# Minibinder changes against an archaeal NYN domain-containing protein

Target, an NYN domain-containing protein from Archaea: MSNRAAVFIDGAYLTKILDVDFGKPKIDLARFSDILCSDYERLRTYYYNCMPYQSCPPTEEERRRFASMDKFVYTLRKLPRFEVKLGRLGCVGGEFIQKRVDIALAADLVRLSCGRMIQKAVIVTGDSDFLPAIEAAKEAGVLVTLYYSQSSIHDELLSAVDESAVMDQELISQVTR

Starting design, a 71-residue minibinder: QRYFSSAVMKAIMYLVKRLGDLVADDPEAQEQVEKFYRAFKRLFKKNGGKPSYEEVIALLDAFSAFLEKIQ

The predicted pose of the binder on its target:
């Protein structure tokens, strides 16, 4: 088993890009993941996000958003070779919970790369906070491919990865339901 | 296999320090992050700065499990 890839999806980033750039399409994330792996066998997709904010007590709109996300996550967890890692945004400090989720992504990238479980890491994010983990993956011999949108990307991240591709309308159309 | 690169050690120490900043208002989490910081720092000094691959991965696994426990 010499050509396996893992996909690491910054869920908040992907949602933002789909919302802002592509008109909030409904995406088949399993098909998306398989396309992103190209000719590599997909070991697993890791999806990272936070549950939507809820005040104390939550408003009716907040409850509806939470229930919708909960149903979406339930569906994702049923997909083969999908793992969902969630932070919860409670009444306190949602920013810190989101950043903990980002640390979980980076830690998983380092762990899988150094564990020699994958030969390719496909990352969907625009945040330069992942630079140290990317350098570690590359030094462990893992090919790092970035998928991003031109509307939200740090140049330092583009310079750090081995390969990059823009999420454009052609790609999104292939995976829209 | 015998060597972990400086980039890997740098990445791990960055993640541990970053988490410490993010849980500054949670004393229980802070205590655990400090324990991980000291453990990784000690580990990276072992054997002339060439820690075993297996020891680093085991500690990183424990760190990842801790991340899953905290919200």
């Amino acid at each position: 088993m010499s050509n396996r890839a893992a996909v690491f999806i910054d869920g908040a980033y992907l949602t933002k890009i789909l919302d802002v750039d592509f008109g909030k399409p409904k995406i088949d994330l399993a098909r998306f993941s398989d396309i992103l792996c190209s000719d590599y066998e997909r070991l697993r997709t890791y999806y990272y996000n936070c549950m939507p904010y809820q005040s104390c007590p939550p408003t009716e709109e907040e409850r509806r958003r939470f229930a919708s996300m909960d149903k979406f996550v339930y569906t994702l967890r049923k997909l083969p070779r999908f793992e969902v890692k969630l932070g919860r945004l409670g009444c306190v400090g949602g920013e810190f919970i989101q950043k903990r989720v980002d640390i979980a992504l980076a830690a998983d990238l380092v762990r899988l790369s150094c564990g020699r479980m994958i030969q390719k890491a496909v990352i969907v994010t625009g945040d330069s906070d992942f630079l140290p983990a990317i350098e570690a993956a590359k030094e462990a011999g893992v090919l790092v491919t970035l998928y991003y949108s031109q509307s939200s990307i740090h140049d330092e991240l583009l310079s750090a990865v081995d390969e990059s591709a823009v999420m454009d309308q052609e790609l999104i159309s292939q995976v829209t339901r | 296999q015998r060597y972990f690169s400086s980039a890997v050690m740098k990445a791990i120490m960055y993640l541990v320090k970053r988490l410490g900043d993010l849980v500054a208002d949670d004393p229980e989490a802070q205590e655990q992050v400090e324990k991980f910081y000291r453990a990784f720092k000690r580990l990276f000094k072992k054997n002339g700065g060439k820690p075993s691959y297996e020891e680093v991965i085991a500690l990183l696994d424990a760190f990842s499990a801790f991340l899953e426990k905290i919200q």

The site centred on a helical stretch of the target carrying I103, A107, V110 and C114, with P132 and A136 nearby. Charged target residues, including K85, R100, R111, D129 and E139, bordered this nonpolar surface. The binder met it mainly with helices 1 and 3.

All structures and binding outcomes described here were computed, not measured. Each round changed binder residues in the reference, the best design up to that point.

## Round 1: V to L at position 23

With V to L at position 23, predicted affinity stayed about level. In helix 1, V23 had only grazed target R100, whereas the longer leucine rested against it. Binder F63 meanwhile lost contact with target A107, perhaps offsetting that gain. The starting design remained the reference.

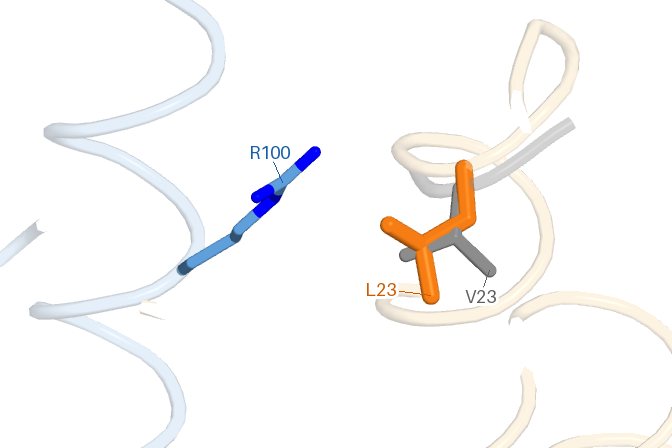
V to L at position 23 beside target R100, with the old side chain in gray, the new one in orange and target residues in blue. The close-ups each come from a single predicted structure, whose polar contacts are dashed; only those that persist from model to model count as bonds in the text.

## Round 2: L to H at position 60

Computed binding went up with L to H at position 60. Like the leucine, this helix 3 histidine lay against target V110 and R111, but it also reached target A107 and hydrogen-bonded to its backbone. Binder Y14 gained a hydrogen bond to target D129, and these polar links may have outweighed packing lost at binder I57 and F63. This design became the reference.

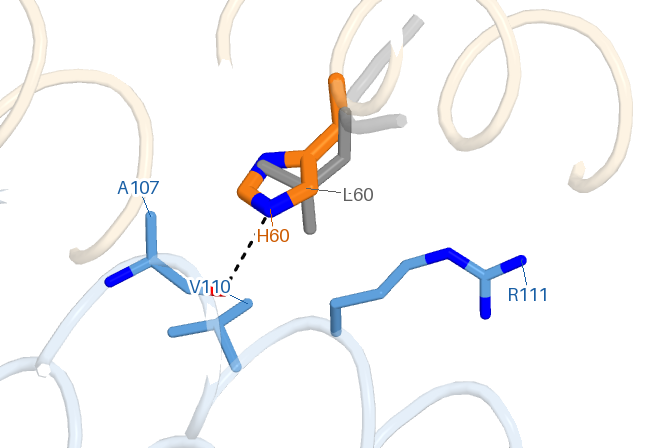
L to H at position 60, with target A107, V110 and R111.

## Round 3: L to I at position 67

L to I at position 67 lowered predicted affinity. The helix 3 leucine had touched target I103, and isoleucine touched A104 as well. However, binder Y14 lost its hydrogen bond to target D129, and binder D61 its packing against target R111. Branching nearer the backbone may have shifted the fit, and the change was dropped.

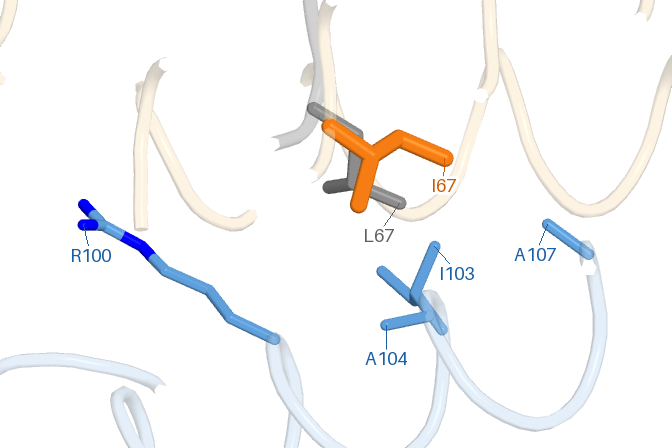
L to I at position 67, with target R100, I103, A104 and A107.

## Round 4: L to R at position 67

Computed binding fell sharply with L to R at position 67. Arginine contacted target I103 and A104, and the same binder Y14 and D61 contacts disappeared as in round 3. The larger penalty probably came from putting a charge against nonpolar side chains without a salt bridge to compensate. The reference kept L67.

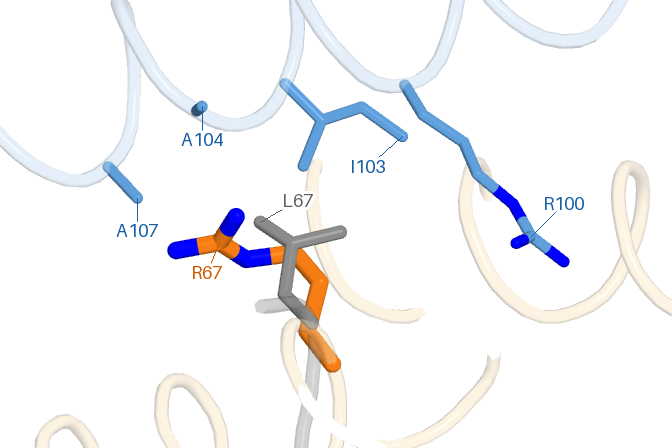
L to R at position 67, with target R100, I103, A104 and A107.

## Round 5: A to N at position 7, R to H at position 18

A to N at position 7 and R to H at position 18 together gave much lower predicted affinity. In helix 1, A7 had sat against target E139, while R18 had touched target I103 and formed a salt bridge with D129. The variant could not be placed reliably, so its contacts were unknown. Histidine, shorter and mostly uncharged, would be a poor substitute in that bridge, but either change could have been responsible. Neither was kept.

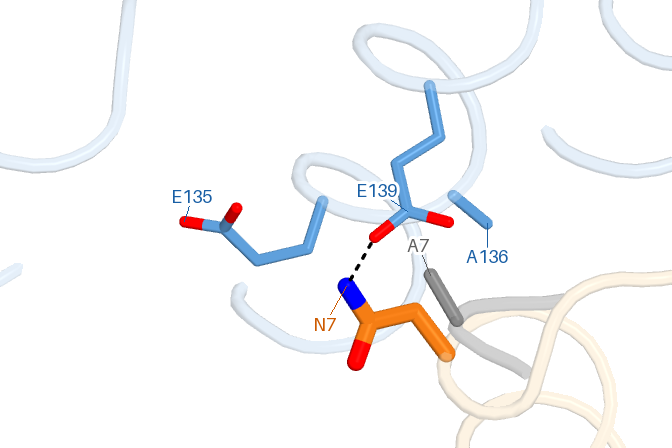
A to N at position 7, with target E135, A136 and E139.

## Round 6: S to I at position 64, Q to L at position 71

With S to I at position 64 and Q to L at position 71, computed binding went up substantially. S64 in helix 3 had hardly reached target A107, whereas isoleucine packed against both A107 and R111. The terminal Q71 had only brushed the target. Leucine there settled against target L86, R100, V101 and A104, and its backbone hydrogen-bonded to that of target R88.

Replacing loosely held polar groups with nonpolar ones probably buried more hydrophobic surface, though each change's share was unknown. The gain came even though binder Y14 lost its hydrogen bond and binder L19 and L22 lost contact with target I103. Both changes entered the reference.

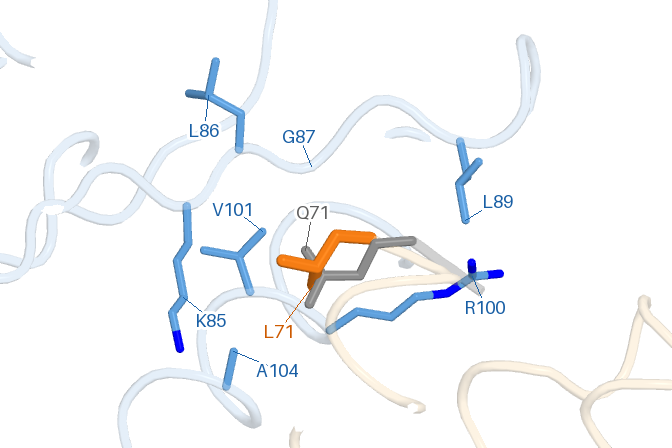
Q to L at position 71, with target K85, L86, G87, L89, R100, V101 and A104.

## Round 7: S to A at position 5

S to A at position 5 left computed binding essentially unchanged. This loop serine had hydrogen-bonded to target E139, and alanine only packed against it. The backbone of binder A7 picked up a hydrogen bond to E139, possibly standing in for the hydroxyl. The reference kept S5.

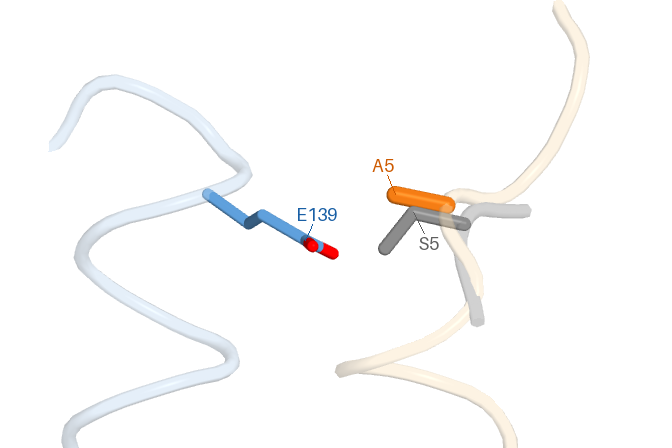
S to A at position 5, with target E139.

## Round 8: L to R at position 67, E to A at position 68

Predicted affinity was far lower after L to R at position 67 and E to A at position 68. In the reference, L67 touched target I103 and E68 formed a salt bridge with target K85, which alanine cannot make. No trustworthy pose emerged for the variant. Arginine alone had been very costly in round 4, so the effect of losing the bridge remained unclear. Both changes were discarded.

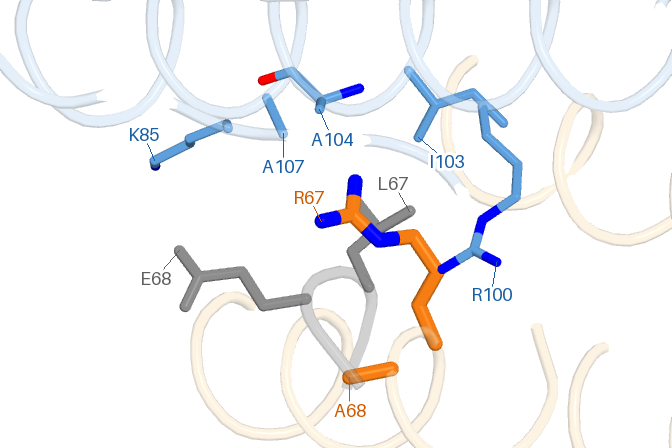
L to R at position 67 and E to A at position 68, with target K85, R100, I103, A104 and A107.

## Round 9: A to W at position 11, D to W at position 61

A to W at position 11, paired with D to W at position 61, drove computed binding far down. A11 in helix 1 had touched target P132. Tryptophan also reached target A106, A107, V110 and A133, but binder L15 lost A106 and A107, suggesting that the ring crowded out existing packing. In helix 3, W61 lay against target R111 and M117 but gave up the aspartate's salt bridge to R111. Either effect could have contributed, and the reference stood.

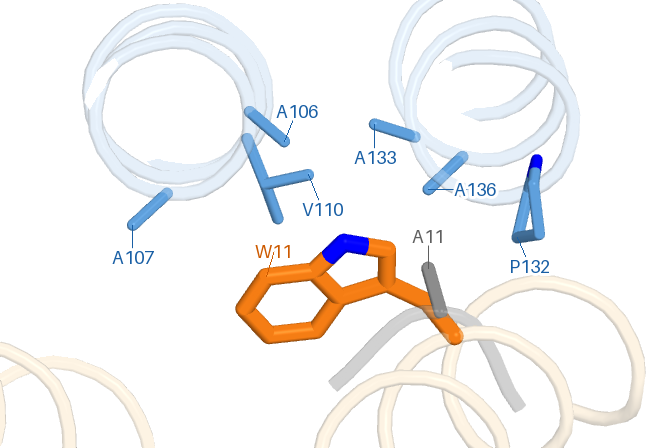
A to W at position 11, with target A106, A107, V110, P132, A133 and A136.

## Round 10: S to R at position 5, A to V at position 7

S to R at position 5 with A to V at position 7 made little difference to predicted affinity. Despite its positive charge, arginine found no lasting partner, and the serine's hydrogen bond to target E139 was lost. Valine kept the alanine's contact with E139 and added target E135. This edge of the site appeared fairly tolerant, but neither change was adopted.

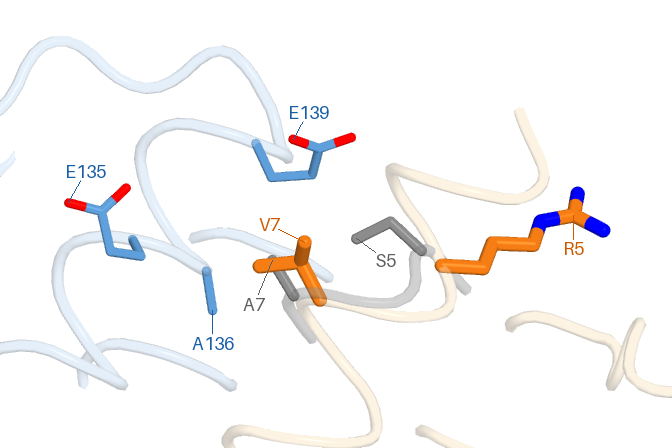
S to R at position 5 and A to V at position 7, with target E135, A136 and E139.

## Round 11: D to I at position 25, D to E at position 61

Computed binding held roughly steady with D to I at position 25 and D to E at position 61. Loop residue D25 had formed a salt bridge with target R100, while isoleucine made no consistent contact. E61 preserved both the packing and the salt bridge with target R111. The bridge from position 25 thus seemed dispensable here. The reference was retained.

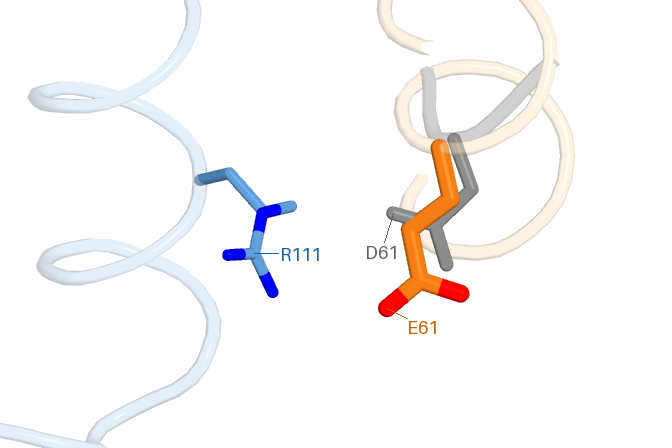
D to E at position 61, with target R111.

## Round 12: Y to H at position 14, F to Y at position 63

After Y to H at position 14 and F to Y at position 63, predicted affinity was about the same. Histidine in helix 1 rested on target P132 as tyrosine had, suggesting that either ring could cover the proline. F63 in helix 3 had no stable target contact, and Y63 merely skimmed target I103 and A107. Neither change was carried forward.

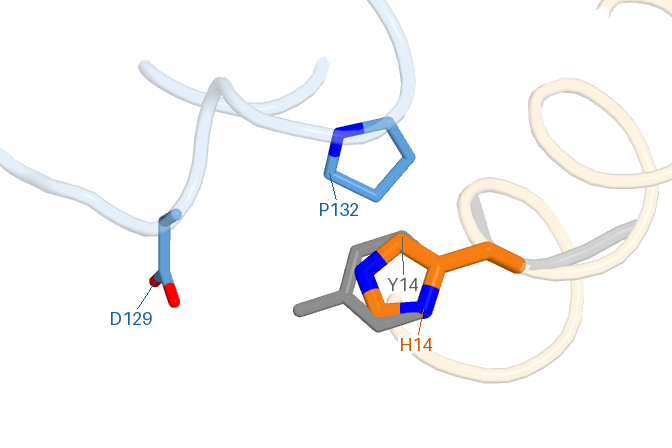
Y to H at position 14, with target D129 and P132.

## Round 13: L to W at positions 67 and 71

L to W at both positions 67 and 71 sent computed binding steeply down. W67 added target R100 and A104 to the leucine's contact with I103. W71 kept the backbone hydrogen bond to target R88 but traded target V101 for G87, and binder I64 lost contact with target R111. The two rings may have been too bulky for helix 3 to seat well. Both leucines stayed.

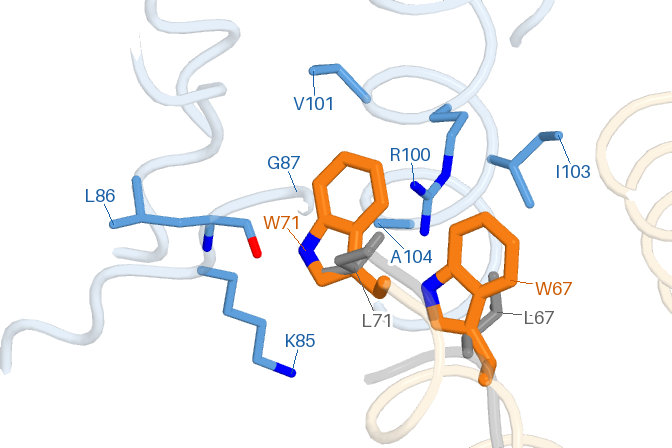
L to W at positions 67 and 71, with target K85, L86, G87, R100, V101, I103 and A104.

## Round 14: L to A at position 22, H to L at position 60

Predicted affinity was higher with L to A at position 22 and H to L at position 60. L22 in helix 1 had packed against target K99 and R100. Alanine still touched K99, and its backbone hydrogen-bonded to R100. Binder L19 regained target I103 and binder A24 reached target F96, so the smaller side chain may have let this region approach more closely.

The restored L60 touched only target R111, giving up the histidine's contact with V110 and hydrogen bond to A107. Histidine had been preferred in round 2, so either its advantage had faded or A22 outweighed its loss. Both changes went into the reference.

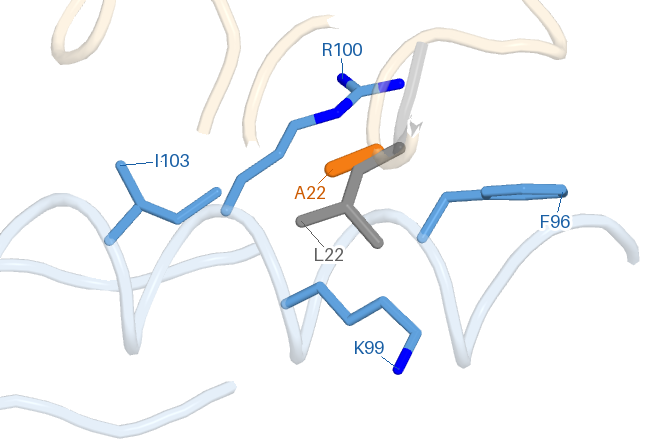
L to A at position 22, with target F96, K99, R100 and I103.

## Round 15: L to E at position 19, V to F at position 23

L to E at position 19 and V to F at position 23 produced a large drop in computed binding. Both helix 1 positions kept their partners, target I103 and R100 respectively, but binder L67 lost target R100 and A104. A carboxylate against nonpolar I103 was a plausible cause, although the bulk of phenylalanine could also have mattered. The pair was set aside.

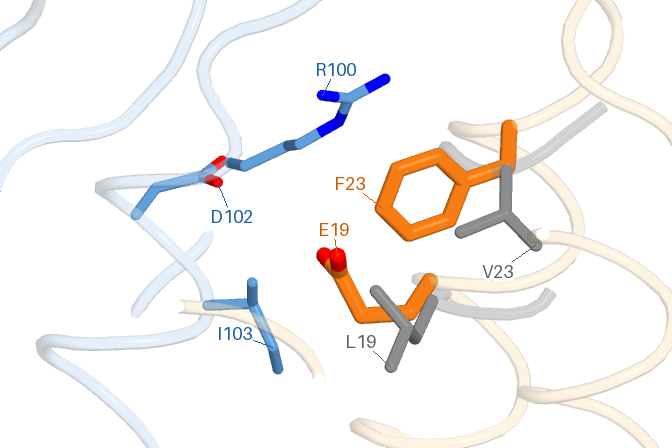
L to E at position 19 and V to F at position 23, with target R100, D102 and I103.

## Round 16: A to S at position 22, L to I at position 67

With A to S at position 22 and L to I at position 67, predicted affinity barely moved. Serine kept the backbone hydrogen bond to target R100 and packed against that residue instead of K99. I67 retained target A104 but lost the leucine's contacts with R100 and I103. The contacts did not explain why isoleucine was tolerated here but not in round 3. The reference was unchanged.

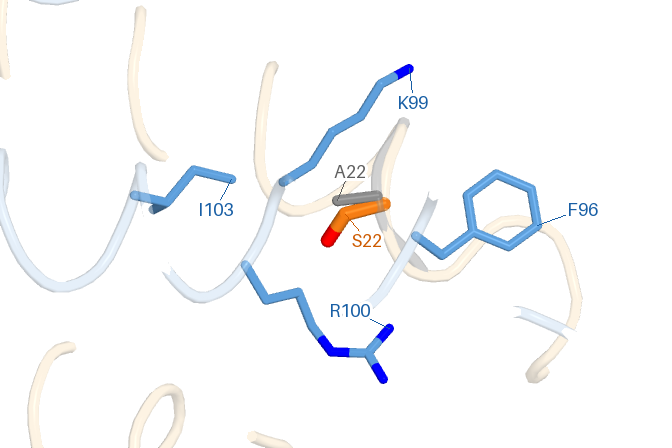
A to S at position 22, with target F96, K99, R100 and I103.

## The final design and what the target wants

The best design came from round 14: QRYFSSAVMKAIMYLVKRLGDAVADDPEAQEQVEKFYRAFKRLFKKNGGKPSYEEVIALLDAFIAFLEKIL

It differed from the start by L to A at position 22, S to I at position 64 and Q to L at position 71. Its predicted affinity was much higher, and its interface was modelled with confidence.

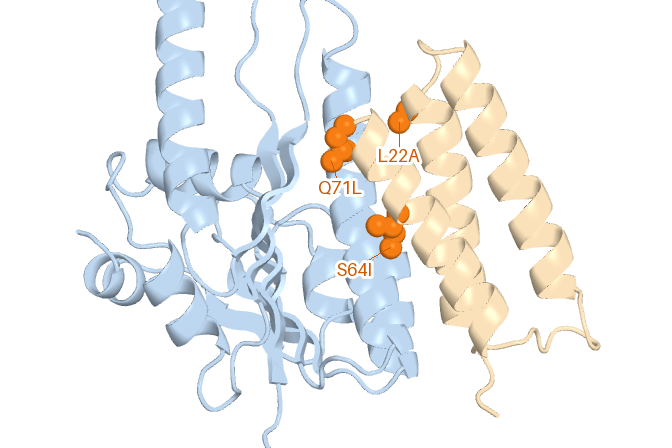
The final complex, with the target in pale blue, the binder in pale orange and side chains that differ from the start as orange spheres.

The predictions favored medium-sized aliphatic side chains along the target's nonpolar surface. Binder L15, L19, I64 and L67 covered the stretch from target I103 to A107, and binder L71 extended the interface to target L86 and V101. Small residues appeared to suit binder position 11, against target P132, and position 22, whose backbone bonded to target R100.

At the rim, the favored designs kept salt bridges from binder R18 to target D129, from an acidic residue at binder position 61 to target R111, and from binder E68 to target K85, though none was tested alone. Binder positions 5, 14, 25 and 63 seemed more forgiving, and the choice between leucine and histidine at 60 remained open.

The predictions argued against charge facing target I103, most clearly at binder position 67 and possibly at 19. They also disfavored the paired tryptophans at binder positions 11 and 61 or 67 and 71, even where the rings touched more of the target.